# Fitting a nanobody to a Deinococcus IPT/TIG domain

The target is an IPT/TIG domain-containing protein from Deinococcus; domains of this family have an immunoglobulin-like fold. The binder is a nanobody, a single antibody domain that usually grips its target with three loops, CDR1, CDR2 and CDR3. Residues in both chains are numbered sequentially from the first one shown.

Target sequence: MLLALGCALGLASCAPTITPTAPPAPVIDSGGADLRLDMQSGAQVISFKAGAQAALATTLTLTGNGLAVNDKSCTAQGQQIVCTLPTISATKTYVLPSRGVSKVTASYSRADGKTYTLTAP

Starting nanobody: QVQLVESGGGLVQPGGSLRLSCAASRSLSEFLASGWYRQAPGKERESVASHVDNGDTEYADSVKGRFTISRDNAKNTVYLQMNSLKPEDTAVYYCTTLARGSTVFSWGQGTQVTVSS

Predicted complex (target, then binder):
Amino acid sequence: MLLALGCALGLASCAPTITPTAPPAPVIDSGGADLRLDMQSGAQVISFKAGAQAALATTLTLTGNGLAVNDKSCTAQGQQIVCTLPTISATKTYVLPSRGVSKVTASYSRADGKTYTLTAP
Amino acid sequence: QVQLVESGGGLVQPGGSLRLSCAASRSLSEFLASGWYRQAPGKERESVASHVDNGDTEYADSVKGRFTISRDNAKNTVYLQMNSLKPEDTAVYYCTTLARGSTVFSWGQGTQVTVSS
Repeated sequence: MLLALGCALGLASCAPTITPTAPPAPVIDSGGADLRLDMQSGAQVISFKAGAQAALATTLTLTGNGLAVNDKSCTAQGQQIVCTLPTISATKTYVLPSRGVSKVTASYSRADGKTYTLTAP
Repeated sequence: QVQLVESGGGLVQPGGSLRLSCAASRSLSEFLASGWYRQAPGKERESVASHVDNGDTEYADSVKGRFTISRDNAKNTVYLQMNSLKPEDTAVYYCTTLARGSTVFSWGQGTQVTVSS
């Protein structure tokens, strides 16, 4: 009886197929890249990972309080630090140790002719 | 402003070959990327092949093994060797570049490739 086949078992649980639809997930077009702002062993680390295609003309904009980074790609610009990264090969990660960052935004291009933006956290 | 001039398109039978050329008005070393897009009637443009400044090449899955991108730095020219052409390769082919310090791609006027009996 309980095995009266998927739906026979589901006789008591053959509820209407109408269920509230969950809200659609936000659509984020990162172009396949991933941007993270993590703490590891007491040190803040930004990591930018290219997706299936190389990331071109990548800039990171760092916002926060007491900002510091020791990376030659980065320069202070007003109250922000802006980093212009070298080309990042597909699937590879650029790692940027940092301090004081509360928000990082990445902008990059792919050879598909489009520009993509990501924010972390 | 970069000027890009494509050539080498035409009518070819299935299974045939064509070589597209793209002459750039500036040294190829000034580009982060250079490559080829195509647009078939009624379809969105798609990236076909690209050369990235770190030496990597990228190809659309539909052309891997048949198309080869190459460069001649002395002539400031990017090539697309297209072999084993199929009717679905019929499109306008555009040369594209991304210059260092720019976020905007430059485009040529395009060259028609038609693969038909």

Every structure and binding effect described here was computed, not measured in a laboratory. The starting design had no reliable predicted placement on the target, so its contacts could not be read residue by residue. Each variant below is compared with the parent sequence, meaning the best design up to that point.

## CDR3 and CDR1

The first variant carried A99R, a substitution in the binder's CDR3. It was predicted to bind about as well as the parent sequence, which was kept. The new Arg99 made no lasting contact with the target. That may be why adding a long, positively charged side chain changed so little.

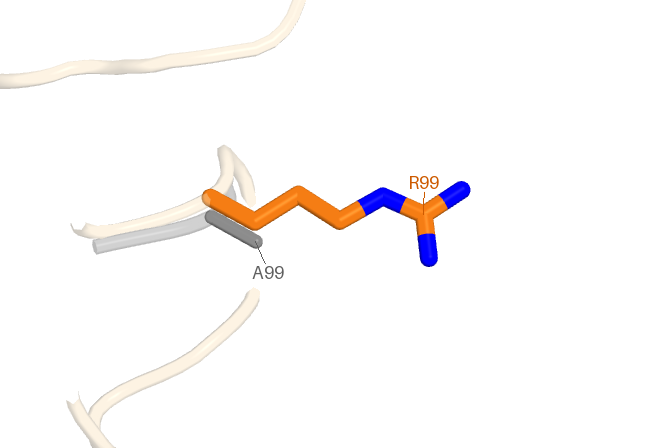
The A99R substitution in the binder, with the old side chain in gray and the new one in orange; no target residue lies close enough to be drawn. Each close-up shows one of several predicted models, with close polar atoms joined by dashes; the description keeps to bonds found in a majority of the models.

The next variant combined A33L in CDR1 with F105L in CDR3. It was a poorer predicted binder, and the parent sequence stayed. Neither the old pair nor the new one had a dependable modelled position, so the contacts do not explain the result. F105L does remove an aromatic ring, but the loss cannot be assigned to either substitution.

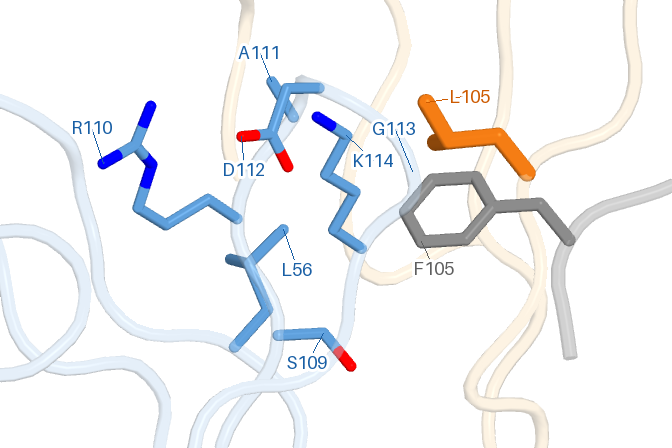
The F105L substitution in the binder, near target residues Leu56, Arg110, Ala111 and Gly113.

L32V, in CDR1, was tried alone. This variant was predicted to weaken binding and was set aside. Valine is greasy like leucine but smaller, so lost bulk is one possible reason. With no trustworthy pose before or after, that remains a guess.

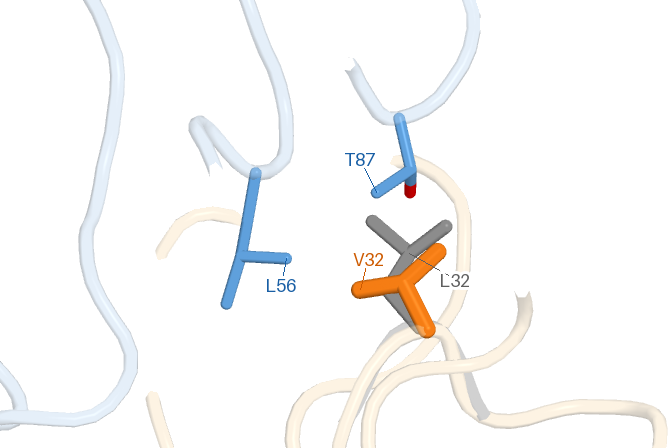
The L32V substitution in the binder, with the old binder laid onto the new pose, near target residues Leu56 and Thr87.

Three substitutions came together next: D53A in CDR2, with L98E and F105P in CDR3. The result was a poorer predicted binder, and the parent sequence was unchanged. The set removed a charge at 53, placed one at the formerly greasy position 98, and took away the ring at 105. Any of these could matter, but no reliable contacts were available to separate them.

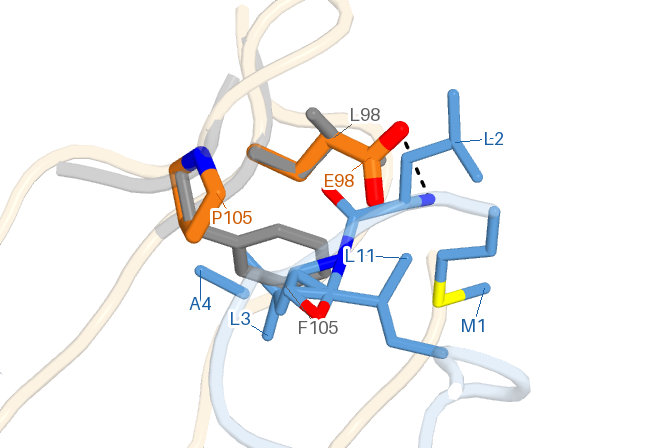
The L98E and F105P substitutions in the binder, with the old binder laid onto the new pose, near target residues Met1, Leu2, Leu3, Ala4 and Leu11.

Another triple variant joined A33L and S34L in CDR1 with A99P in CDR3. It was a better predicted binder and became the new parent sequence. Leu33 now packed against the target's Leu56 and Ala111, a natural match of greasy surfaces. Leu34 and Pro99 held no steady contact with the target. Leu33 therefore offers the clearest explanation, but the three were never tested apart, and A33L had also appeared in the weaker pair with F105L.

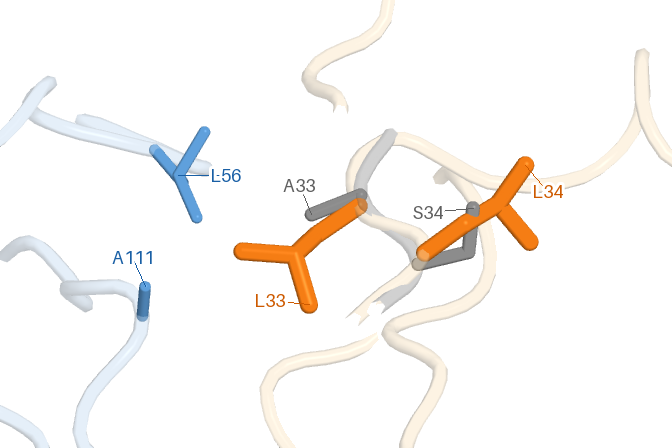
The A33L and S34L substitutions in the binder, with the old binder laid onto the new pose, near target residues Leu56 and Ala111.

## CDR2, opposite Thr87 and Ser89

In this parent sequence, the binder's Asp53 hydrogen-bonded to the target's Thr87. D53E kept the negative charge on a longer side chain, and was predicted to weaken binding; it was not carried forward. Glu53 still made the hydrogen bond and also touched Thr87 more broadly, but the neighboring Val52 lost its packing on the target's Leu56. The extra length may have disturbed the fit nearby.

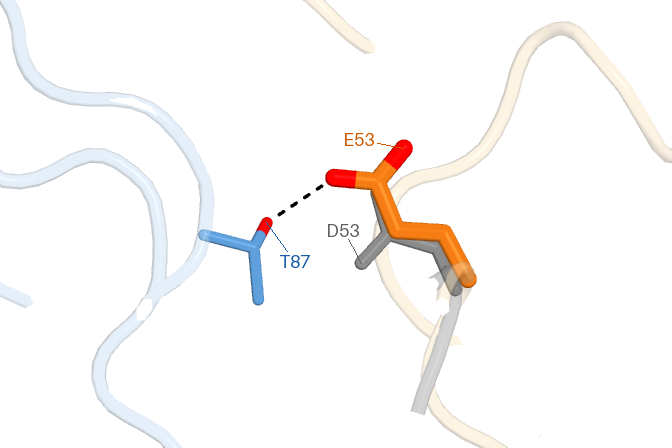
The D53E substitution in the binder, beside target residue Thr87.

S50E and N54R, both in CDR2, were combined in the next variant. It was a far poorer predicted binder, and the parent sequence stayed. Ser50 had made only slight contact with the target's Ala111, while Asn54 had hydrogen-bonded to Ser89. The variant had no dependable pose in which to see replacements for either. Charged side chains may suit these spots badly, though the pair does not show which did more harm.

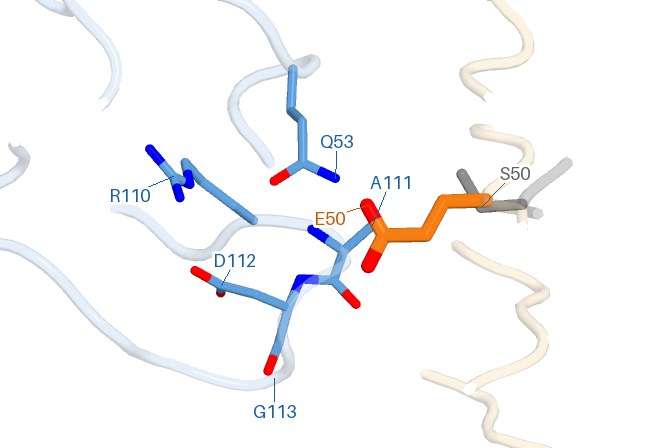
The S50E substitution in the binder, with the variant laid onto the earlier design's pose, near target residues Gln53, Arg110, Ala111 and Asp112.

N54G tested position 54 alone. Predicted binding became much weaker, and the substitution was dropped. Asn54's hydrogen bond to the target's Ser89 was no longer seen, and the placement became unreliable. Glycine has no side chain with which to make that bond, which probably accounts for at least part of the loss.

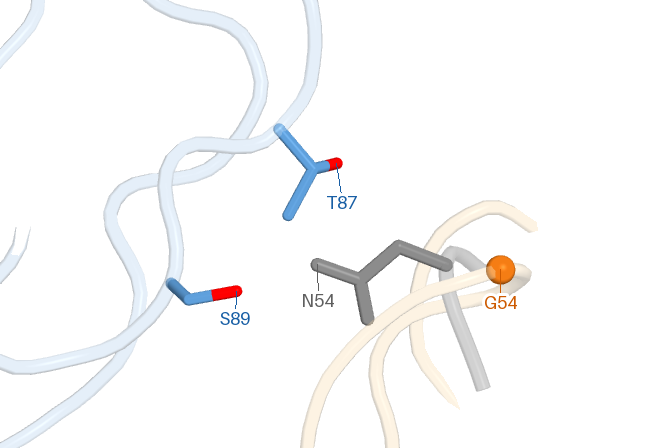
The N54G substitution in the binder, with the variant laid onto the earlier design's pose, near target residues Thr87 and Ser89.

The same N54G then appeared with S50M and E58Y, also in CDR2. This variant was again a much poorer predicted binder than the parent sequence, which was retained. Besides the contacts of Ser50 and Asn54, it put at risk those of Glu58, which packed on the target's Gln53 and Ala54 and hydrogen-bonded to the backbone of Ala54. Since N54G alone had been just as clearly harmful, the effects of S50M and E58Y stay unknown.

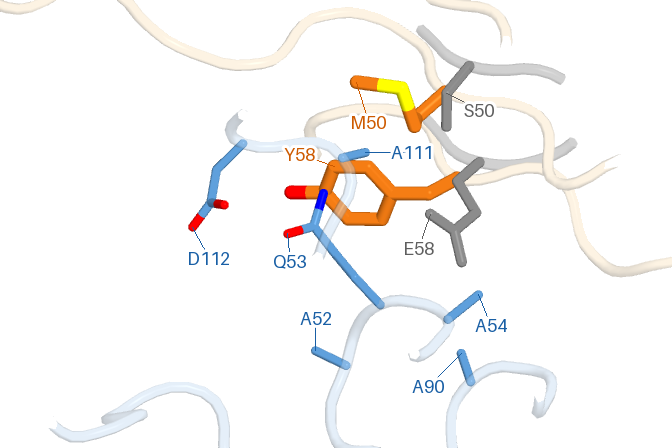
The S50M and E58Y substitutions in the binder, with the variant laid onto the earlier design's pose, near target residues Gln53, Ala54 and Ala111.

## Across the three loops

One variant changed every loop: L33F in CDR1, E58W in CDR2 and L98M in CDR3. It was predicted to weaken binding severely, and the parent sequence stood. Leu33 had packed on the target's Leu56 and Ala111, Leu98 on Leu56, and Glu58 on Gln53 and Ala54; none of these contacts could be confirmed afterwards. E58W also gave up a charged, hydrogen-bonding group for a bulky ring. That is a plausible cost, but not an isolated one.

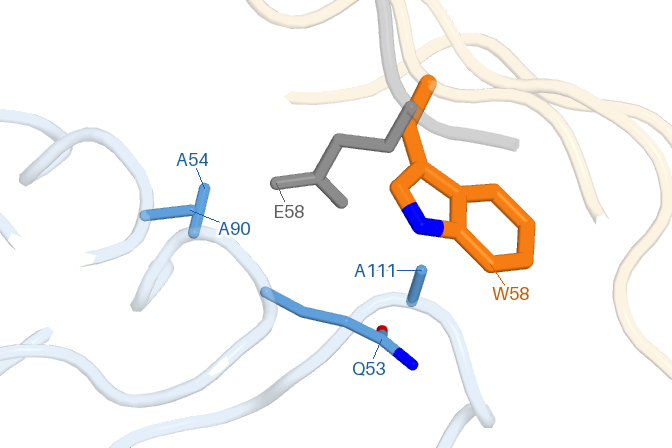
The E58W substitution in the binder, near target residues Gln53, Ala54, Ala90 and Ala111.

L32E in CDR1 was joined by S50R and D53E in CDR2. The combination was a far poorer predicted binder and was not kept. Leu32 had packed on the target's Ala57, and a charged glutamate is a poor substitute for that greasy contact. D53E had weakened predicted binding on its own, though less drastically, so L32E, S50R or the combination probably added to the damage.

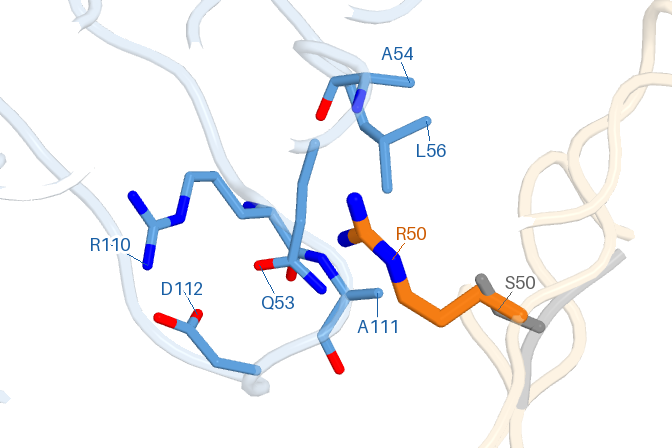
The S50R substitution in the binder, with the variant laid onto the earlier design's pose, near target residues Gln53, Ala54, Arg110 and Ala111.

## Position 50 and the end of CDR3

S50Y in CDR2 was paired with T103R in CDR3. This was a better predicted binder and became the parent sequence. Tyr50 packed on the target's Ala111, which Ser50 had only grazed. Thr103 had made faint contact with Ser109 and Thr115; Arg103 instead hydrogen-bonded to the side chains of Thr59 and Ser107 and to the backbone of Ala57 and Ser107. The nanobody also shifted, with Asn54 gaining contact with Thr87 and the framework residue Tyr37 losing contacts at Asp112 and Gly113. A larger aromatic group and a long, polar one may both have helped, but they were not tested separately.

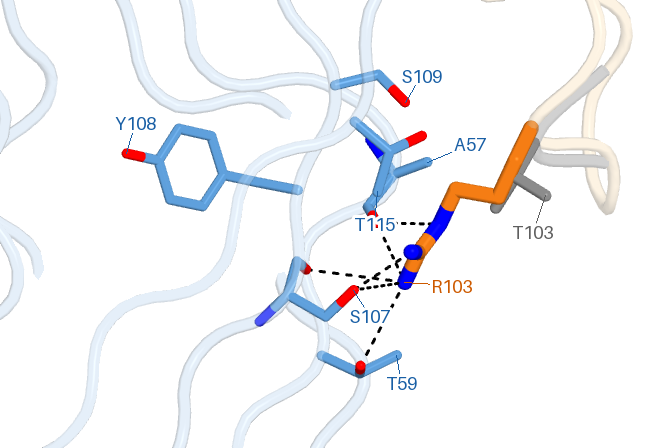
The T103R substitution in the binder, near target residues Ala57, Thr59, Ser107, Ser109 and Thr115.

## The CDR2 tip and its greasy neighbors

D53R, in CDR2, reversed the charge at position 53. It was a far poorer predicted binder, so Asp53 stayed. The hydrogen bond from Asp53 to the target's Thr87 was gone, along with any reliable pose. Arginine is both larger and oppositely charged, and either property may be unwelcome here.

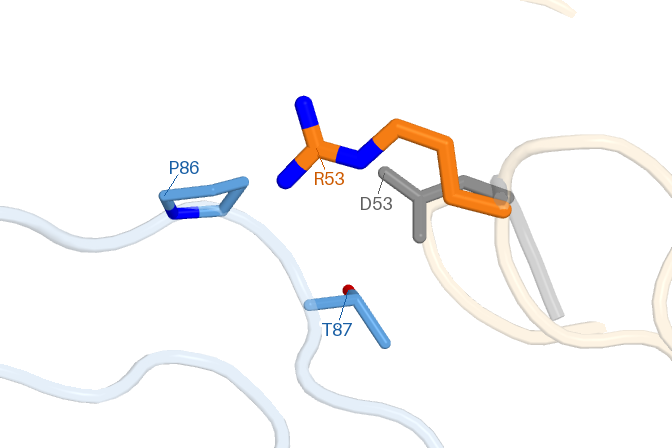
The D53R substitution in the binder, with the variant laid onto the earlier design's pose, near target residues Pro86 and Thr87.

L32D in CDR1 was combined with Y50S, which put the earlier serine back in CDR2. Predicted binding dropped sharply, and the parent sequence was kept. Leu32 had packed on the target's Ala57 and Tyr50 on Ala111. A charged aspartate and a small serine are both poorly equipped to replace those contacts, but their shares of the loss cannot be divided.

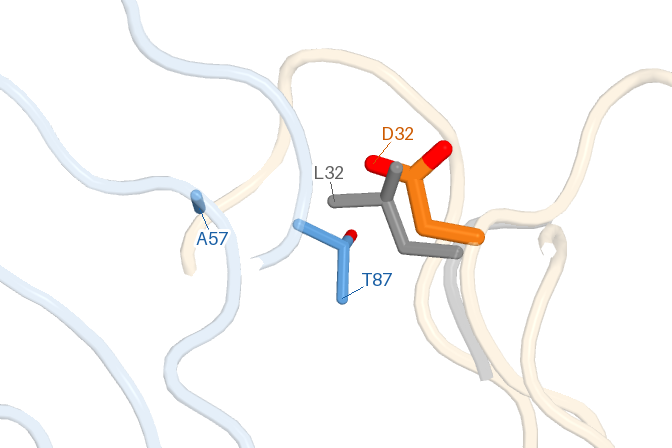
The L32D substitution in the binder, with the variant laid onto the earlier design's pose, near target residues Ala57 and Thr87.

V52L, in CDR2, was a single substitution. It was a far better predicted binder and became the parent sequence. Val52 had packed on the target's Thr87, whereas Leu52 packed on Leu56, and Arg103 gained packing on Ala57. The larger greasy side chain probably suits the greasy Leu56 better.

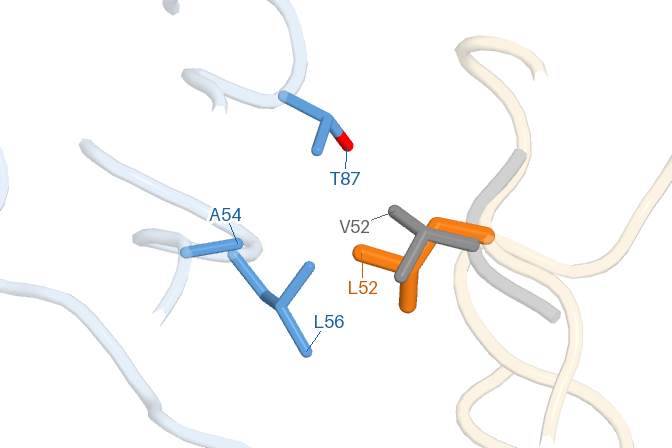
The V52L substitution in the binder, near target residues Ala54, Leu56 and Thr87.

L98F, in CDR3, was also tested alone. It was a far poorer predicted binder, and Leu98 was retained. Phe98 actually touched more of the target, packing on Ala57 and Ser109 as well as Leu56. Yet Leu52 lost its packing on Leu56, and Arg103 lost its packing on Ala57 and its hydrogen bond to Thr59. The bulkier ring may have gained its own contacts at its neighbors' expense.

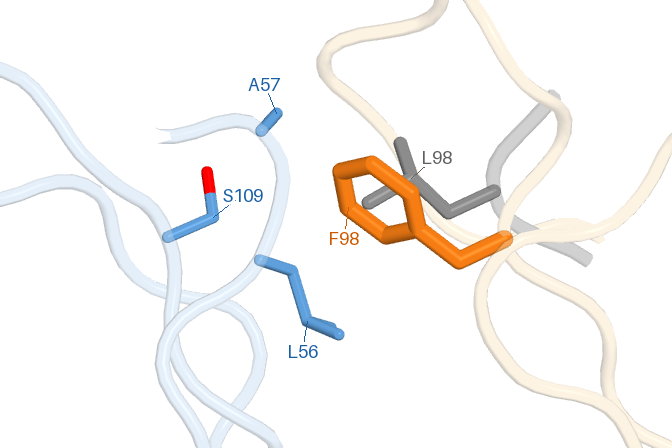
The L98F substitution in the binder, near target residues Leu56, Ala57 and Ser109.

## The best design and what this target wants

The best predicted binder was the V52L variant, which combines A33L, S34L, S50Y, V52L, A99P and T103R. It was computed to bind far better than the starting design, with a confident pose.

Best design: QVQLVESGGGLVQPGGSLRLSCAASRSLSEFLLLGWYRQAPGKERESVAYHLDNGDTEYADSVKGRFTISRDNAKNTVYLQMNSLKPEDTAVYYCTTLPRGSRVFSWGQGTQVTVSS

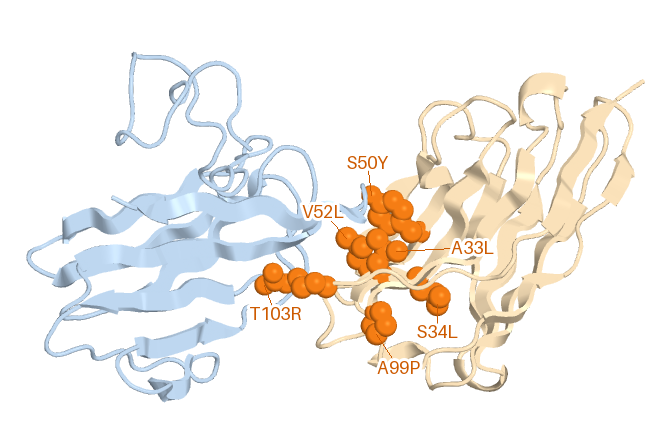
The whole complex, with the target in pale blue, the binder in pale orange and the side chains that differ from the start shown as orange spheres.

The predictions favor a greasy patch on the binder facing the target's Leu56, Ala57 and Ala111. Leucine serves at 32, 33, 52 and 98, with Tyr50 beside them on Ala111. The best-supported choices are Leu52, which helped on its own, and Leu98, where phenylalanine alone did great harm. Both acidic replacements at 32 came in much weaker combinations, so charge there looks risky without being proven harmful. At 33, leucine's record is mixed across combinations, but its contacts in the best design make sense.

Around this patch, the target wants precise polar partners. Asp53 suits Thr87: lengthening it to glutamate hurt, and reversing its charge hurt far more. Asn54 should keep a side chain able to hydrogen-bond to Ser89, as glycine alone was very costly. Arg103 appears useful for reaching Ala57, Thr59 and Ser107, though it arrived together with Tyr50.

Phe105 packs on Gly113 in the best design. Replacing it accompanied poorer predictions, but only in combinations. Position 99 made no steady contact as either arginine or proline, so it seems a less promising place to seek direct grip. Overall, the predictions advise against charge in the greasy patch, against losing the polar side chains at 53 and 54, and against assuming that a bigger side chain with more contacts will bind better.